User: A helical methionine, with an aspartate one turn away, marks this site on an anti-sigma factor antagonist from Alphaproteobacteria.

The target is: MNIAEKTESGVKILMLSGRIDGQTAGELEAATSGLFDREDKLVLDLSGVAFVSSAGLRVILIGAKKMTARKAAYGLCGVRPEVMDVFKMSGFNKILTFYDDLGTALGVLGG

The starting antibody Fv is: VH: EVQLLESGGGLVQPGGSLRLSCAASGFTLEEADMAWVRQAPGKGLEWVSRIMWLMDLTHYADSVKGRFTISRDNSKNTLYLQMNSLRAEDTAVYYCAGVDLEYFYRSDDFLGFEYEHWGQGTLVTVSS VL: DIQMTQSPSSLSASVGDRVTITCRASQSVRDYLAWYQQKPGKAPKLLIYKASTLHTGVPSRFSGSGSGTEFSLTISGLQPDDFATYYCQQLRPESLTFGQGTKVEIK

Folding the sequences together gives this model.
Amino acid sequence: MNIAEKTESGVKILMLSGRIDGQTAGELEAATSGLFDREDKLVLDLSGVAFVSSAGLRVILIGAKKMTARKAAYGLCGVRPEVMDVFKMSGFNKILTFYDDLGTALGVLGG
Amino acid sequence: EVQLLESGGGLVQPGGSLRLSCAASGFTLEEADMAWVRQAPGKGLEWVSRIMWLMDLTHYADSVKGRFTISRDNSKNTLYLQMNSLRAEDTAVYYCAGVDLEYFYRSDDFLGFEYEHWGQGTLVTVSS
Amino acid sequence: DIQMTQSPSSLSASVGDRVTITCRASQSVRDYLAWYQQKPGKAPKLLIYKASTLHTGVPSRFSGSGSGTEFSLTISGLQPDDFATYYCQQLRPESLTFGQGTKVEIK
């Protein structure tokens, strides 16, 4: 998978592409563990992500737990319908914050 | 070895209350999706409630909403079911069930809600 | 809640038989369906998840199929250890309902 990082409008952004599965979830975990501990505003851009397995879901949910505990802002954007179904089936769509796209996320969190 | 051990069952009158406990060993409840499932004598399985590791997100079967509360104490690695306003139809063996989400989520094909670990159950009898 | 209906409620079969149990959901659950086996006096045991995937250690004579609202569990070449009650469970959020069960008895 590909992971690109940038900061825009005071928001840390990880732009993800490819598959988040048992073979790649470790890369995502390595890229995110420090960010979950220190960032006040973080967005995962899933617009390039075609597939999320339960291994990938675990990493995203660890972020939700850590960021919520620190009262930090955390959300996902650009989630494709088939990937959104994974979040809905688990019920995590009710506790994660989703934005339609990166521009929307930055409009809410930026400043 | 994973073990789930239920306790707190017994005989109670209609309208009464009981609190069931499920002590876990061999895995950490904080990182698990946990549930209560009941089985009336001679009947099938009925899902009662679940609690997810993340922010204690809870769900209840319609038959128990407003009367039962699922909770856990991570420091004691123990799951609870508080049952209030008990009715004769709540008479059942109550099973504690769960899945370790860390192990479960490392699988590409497993979404974390199929219950792999079960206790032996505790009997609740609601009778006057 | 999503209602799950199993059929038959019971069946009698001999060792070596092929048996099929069906499960119907009142609305689509896609492939989020599990099958469990329960023997008298014991807790249930997970057999199949995601409609068709065998859980670790489950014999290959068990198979699951279906999606949406209709599912089946098949046992090809029934063994003495397979006489038990079988339950389907749907896994949509907020409601994790079981079917009423199918008892498989020795003929």

How do they meet?

Model: All structures and outcomes here are computational predictions, plausible but not measured in any experiment. HC and LC mark the antibody's heavy and light chains, each numbered sequentially. HC CDR-H2 lies against target L61, F92 and I95, CDR-H3 reaches target S54 and R58, and the LC meets target D85, M89 and K94.

User: What does HC E30D/L57Q/F110V do?

Model: It scores about level with the start, which stays the best design so far. The shorter HC D30 loses the salt bridge to target K65, and polar HC Q57 only grazes target I95. HC V110 trades a backbone hydrogen bond to target S54 for packing on V86, while HC D109 gains a backbone bond to S54. Gains and losses may cancel.

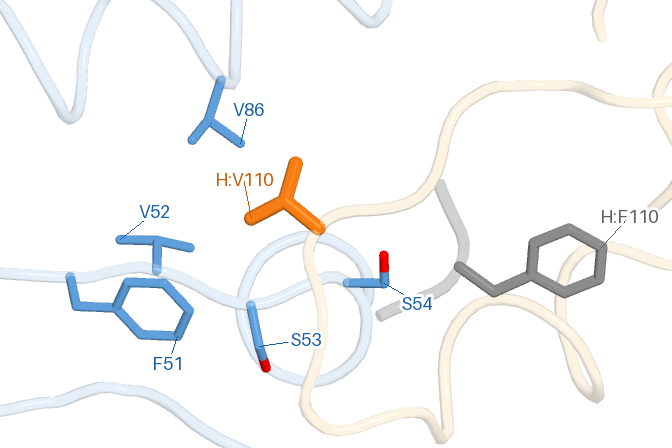
HC F110V near target F51, S54 and V86, with the old binder laid onto the new pose, the old side chain gray, the new orange and target residues blue. Dashes in these pictures mark polar contacts in a single prediction; the text counts only contacts that most of the models share.

User: And HC F104S/S107F/F110L?

Model: Predicted binding is about unchanged. In CDR-H3, HC positions 104 and 107 lose their backbone hydrogen bonds to target S54, while HC L110 keeps its own. The new ring of HC F107 finds no lasting partner.

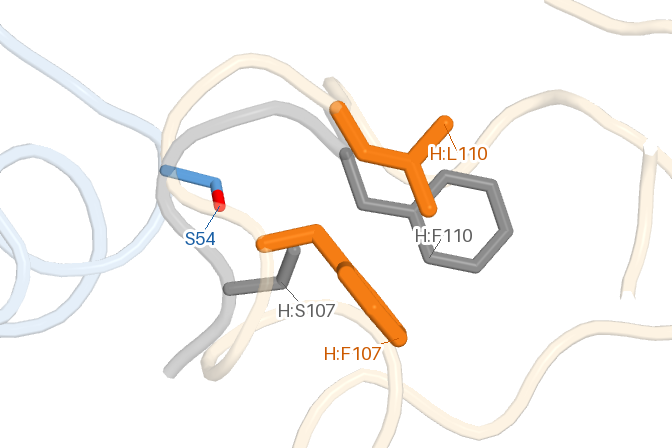
HC F110L and S107F with target S54.

User: How about HC W53L/F110G/LC R92Y?

Model: This variant is predicted to bind far better and becomes the best design so far. In CDR-L3, LC R92 only brushed target M89, whereas the tyrosine packs on M89 and D85 and hydrogen-bonds to D85, using both ring and hydroxyl. HC W53 lay on target L61, I62 and K65; the smaller leucine sits on R58 and L61. HC G110 makes little contact.

The pose shifts, giving HC R50 and H59 hydrogen bonds to the backbone of target M89 and S90, respectively. All three mutations carry forward, and none can be credited alone.

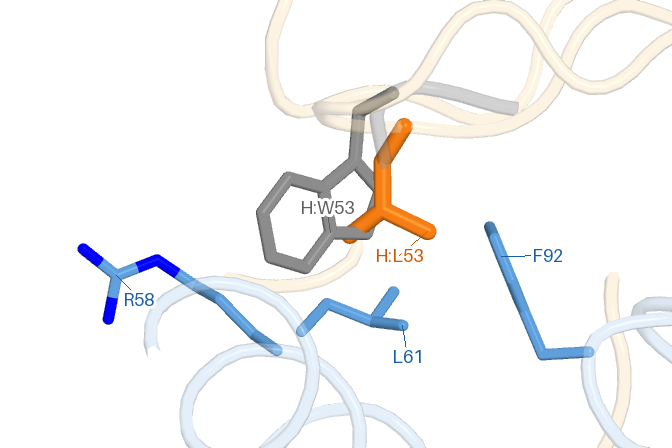
HC W53L near target R58, L61 and F92, with the old binder laid onto the new pose.

User: What happens with HC L54W/L101N/Y105Q?

Model: It scores far below the best design so far, and no reliable pose emerges. HC L54 packed on target R58, L61 and I62, where tryptophan may be too bulky. HC L101 packed on target S54, and HC Y105 was only lightly engaged. Without a pose, the cause is uncertain.

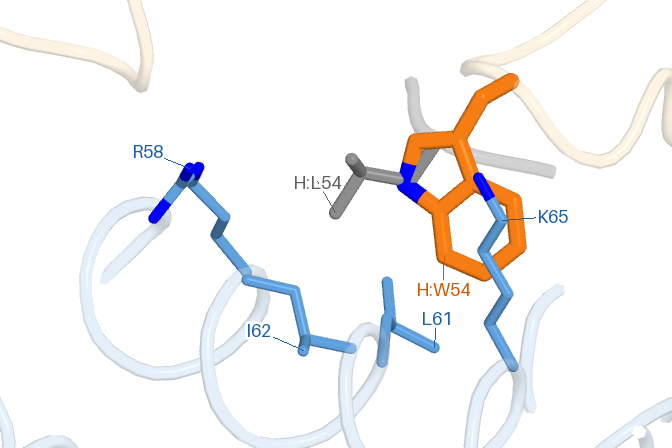
HC L54W with target R58, L61, I62 and K65.

User: What about HC L53V/E102Q/LC R30N?

Model: The combination is computed to be strongly unfavorable, with no dependable placement. It removes the charges behind two salt bridges, HC E102 to target R58 and LC R30 to target D85. Valine also has less reach than HC L53 toward target R58 and L61.

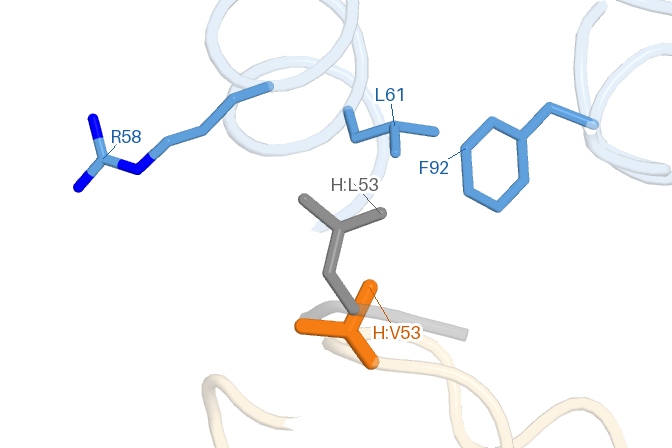
HC L53V with target R58, L61 and F92.

User: How does HC L53Y/H59T/LC Y92Q fare?

Model: Predicted binding is much worse. LC Q92 gives up tyrosine's hold on target D85 and scarcely reaches M89. HC T59 loses the bond to the target S90 backbone, and HC Y53 packs on target L61 and F92 instead of R58 and L61. The pose moves, and HC R50 loses its bond to target M89. Losing these polar anchors may outweigh the new packing.

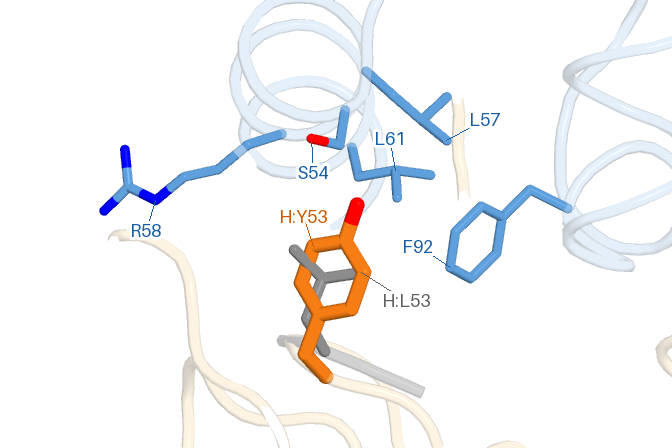
HC L53Y with target L57, R58, L61 and F92.

User: And HC L111F alone?

Model: It is computed to be roughly neutral and is not kept. The CDR-H3 leucine packed on target F51, S53 and V86, while phenylalanine covers V86 and M89, so this greasy patch seems to accept either. Elsewhere, HC D108 gains a hydrogen bond to target Q23, and HC E102 loses its salt bridge.

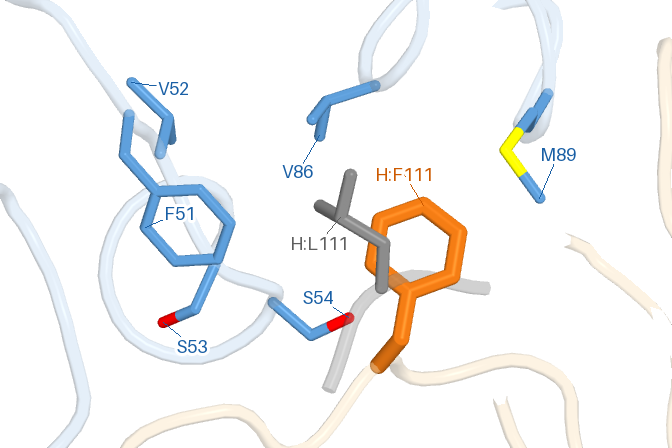
HC L111F with target F51, S53, V86 and M89.

User: What does HC R50L/L57M/LC Y32F do?

Model: It is predicted to bind far worse, and the model cannot place it with confidence. Leucine cannot donate HC R50's hydrogen bond to the target M89 backbone, and phenylalanine lacks the hydroxyl that LC Y32 offered target D85. Methionine also replaces HC L57, which packed on target G91, F92 and I95. The lost bonds are plausible causes.

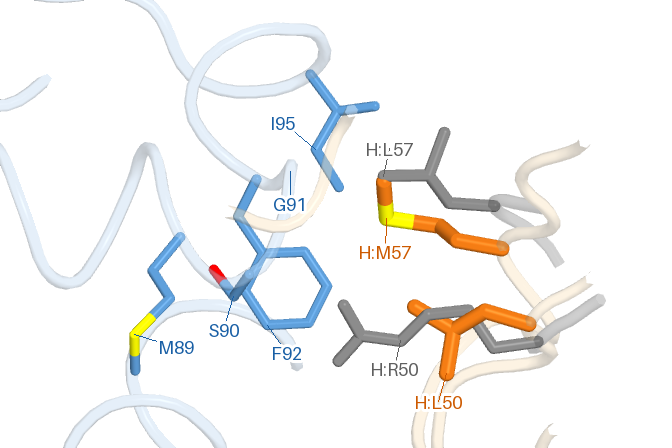
HC L57M and R50L with target M89, S90, G91, F92 and I95.

User: How about HC L101F?

Model: This mutation is computed to be favorable and carries forward into the new best design so far. Both side chains pack on target S54, so the direct contact explains little. However, HC L111 gains backbone hydrogen bonds to S54, and HC F113 adds packing on target V86, suggesting that the larger ring helps seat CDR-H3. The salt bridge from HC E102 to target R58 disappears, so it seems dispensable.

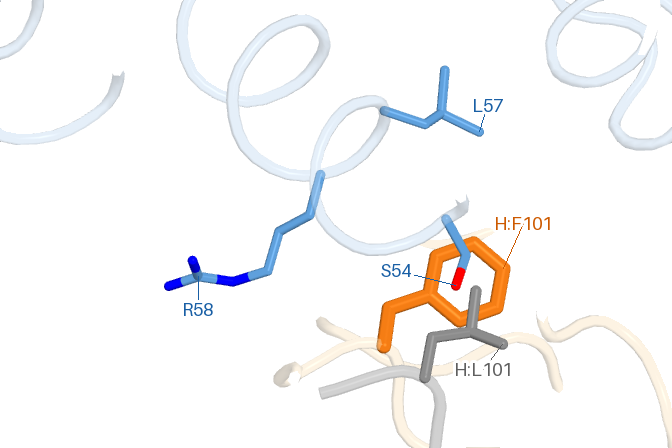
HC L101F with target S54, L57 and R58.

User: What about HC L53I/M55V/Y103S?

Model: That variant scores well below the best design so far, a large drop. HC I53 only skims target L61 and F92, where leucine packed on R58 and L61, perhaps because isoleucine branches closer to the backbone. HC V55 keeps target F92 and adds I95, and HC position 103 has no stable contact either way. HC R50 and H59 both lose their bonds to the target backbone.

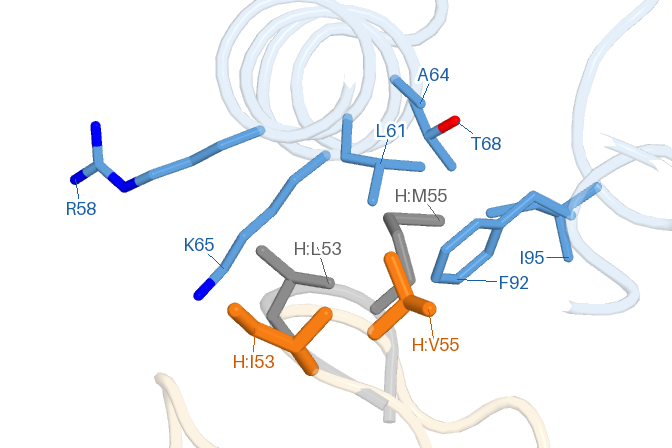
HC M55V and L53I with target R58, L61, F92 and I95.

User: And HC F113G/LC R30N/P93G?

Model: It is computed to be highly unfavorable, leaving no trustworthy pose. Glycine removes the HC F113 ring that covered target L57, V86, M89 and S90, probably a serious hydrophobic loss. LC N30 cannot form a salt bridge with target D85, and replacing the lightly engaged LC P93 may loosen CDR-L3.

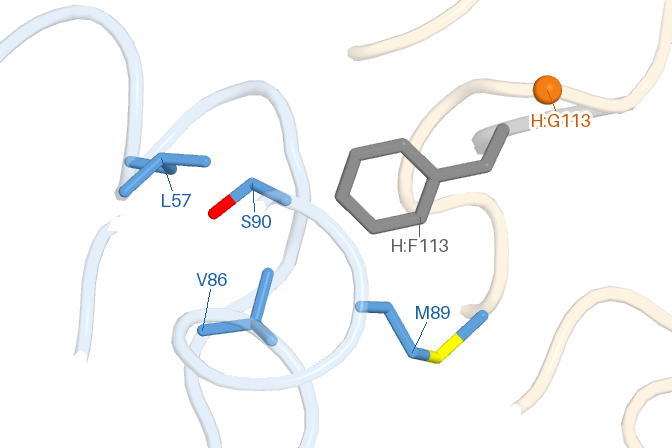
HC F113G with target L57, V86, M89 and S90, the variant laid onto the earlier design's pose.

User: What happens with HC L57Y/Y103T/D109M?

Model: The prediction is for far worse binding. HC L57 nestled against target G91, F92 and I95; tyrosine lies on K94 and I95 instead, perhaps too large for the same spot. HC T103 and M109 make no lasting contact. HC R50 switches its backbone partner from target M89 to S90, and HC L53 leaves target R58.

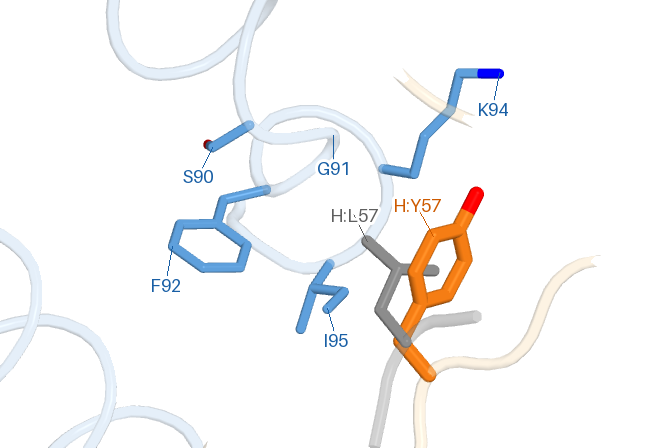
HC L57Y with target G91, F92, K94 and I95.

User: How does HC R50N fare?

Model: It is predicted to bind worse. The CDR-H2 arginine reached the backbone of target M89, but asparagine, although also a hydrogen-bond donor, appears too short. HC H59 loses its bond to target S90, and HC L111 loses a backbone bond to target S54 and its packing on F51. This lone mutation suggests that arginine steadies the wider interface.

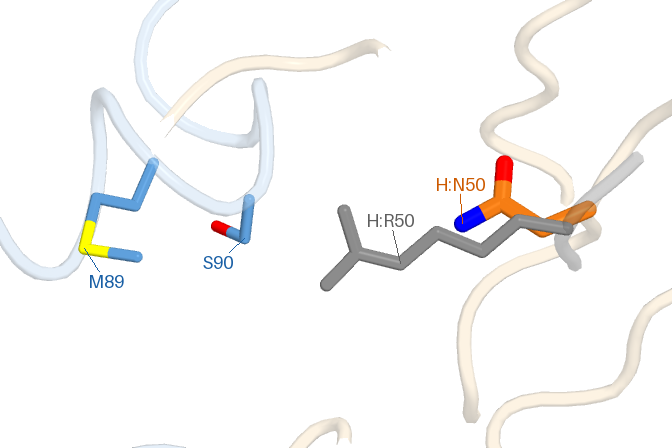
HC R50N with target M89 and S90.

User: What about HC E31Y/F113Y/LC Y92E?

Model: It scores far below the best design so far, without a credible pose. LC E92 would put a negative charge where tyrosine bonded to target D85, inviting repulsion. HC Y31 cannot keep the salt bridge to target R58, and HC Y113 brings a hydroxyl toward the mostly nonpolar patch of target L57, V86 and M89. Any of these could contribute.

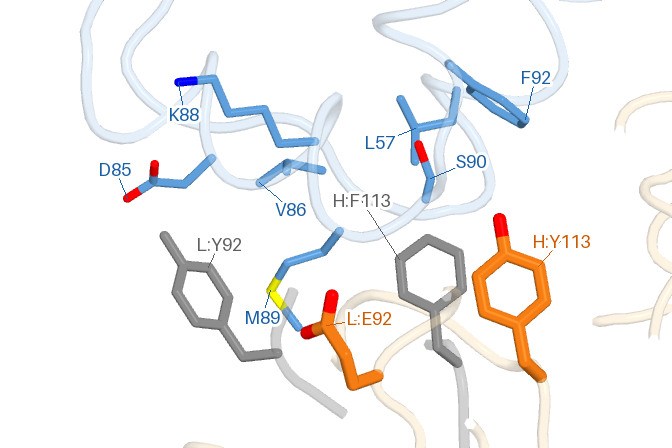
HC F113Y and LC Y92E with target L57, D85, V86 and M89.

User: And HC F101Q/Y103G/R106P?

Model: This is computed to be unfavorable. HC Q101 still packs on target S54 and adds a hydrogen bond to it. HC P106 packs on target Q23, where arginine only brushed G22, and HC position 103 remains out of steady contact. The contacts do not explain the decline, though glycine and proline may alter CDR-H3's preferred shape.

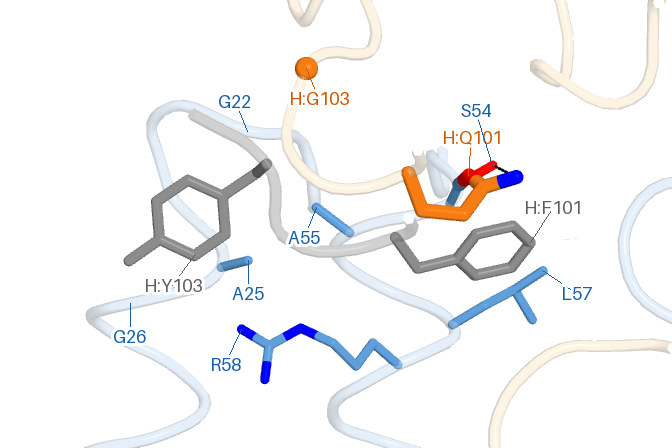
HC F101Q and Y103G with target G22, S54, L57 and R58.

User: Which design is best overall?

Model: The one carrying HC W53L/L101F/F110G/LC R92Y. It is predicted to bind far better than the start, with moderate confidence in its interface.

Its sequence is: VH: EVQLLESGGGLVQPGGSLRLSCAASGFTLEEADMAWVRQAPGKGLEWVSRIMLLMDLTHYADSVKGRFTISRDNSKNTLYLQMNSLRAEDTAVYYCAGVDFEYFYRSDDGLGFEYEHWGQGTLVTVSS VL: DIQMTQSPSSLSASVGDRVTITCRASQSVRDYLAWYQQKPGKAPKLLIYKASTLHTGVPSRFSGSGSGTEFSLTISGLQPDDFATYYCQQLYPESLTFGQGTKVEIK

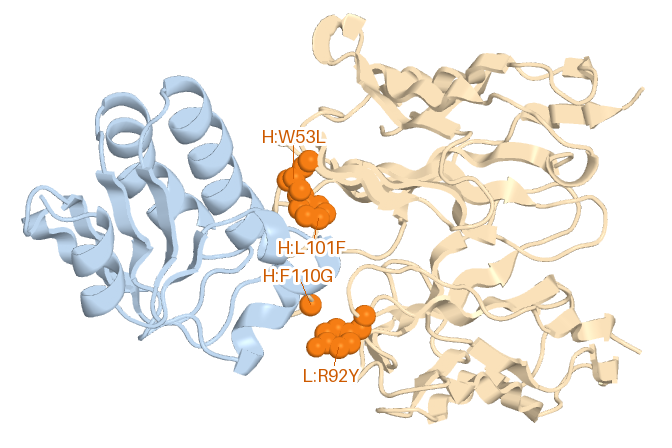
The whole final complex, with the target pale blue, the binder pale orange and side chains that differ from the start as orange spheres.

User: What does this target want from a binder?

Model: The predictions favor aromatic packing around target M89, paired with hydrogen-bond donors. LC Y32 and Y92 cover M89 and bond to target D85, which also pairs with LC R30. HC F113 covers target L57, V86 and M89. The backbone of target M89 and S90 takes bonds from HC R50 and H59, where a long donor at HC 50 seems to matter.

The modelled interface also favors leucines at HC 53, 54 and 57 against target L61, I62, F92 and I95, phenylalanine at HC 101 beside target S54, and leucine or phenylalanine at HC 111. HC E30, HC E31 and LC E94 match target K65, R58 and K94.

The predictions argue against shortening HC R50. More tentatively, since these mutations came in groups, they disfavor bulky rings in place of the CDR-H2 leucines, stripping the ring from HC F113, and removing donors or adding negative charge near target D85.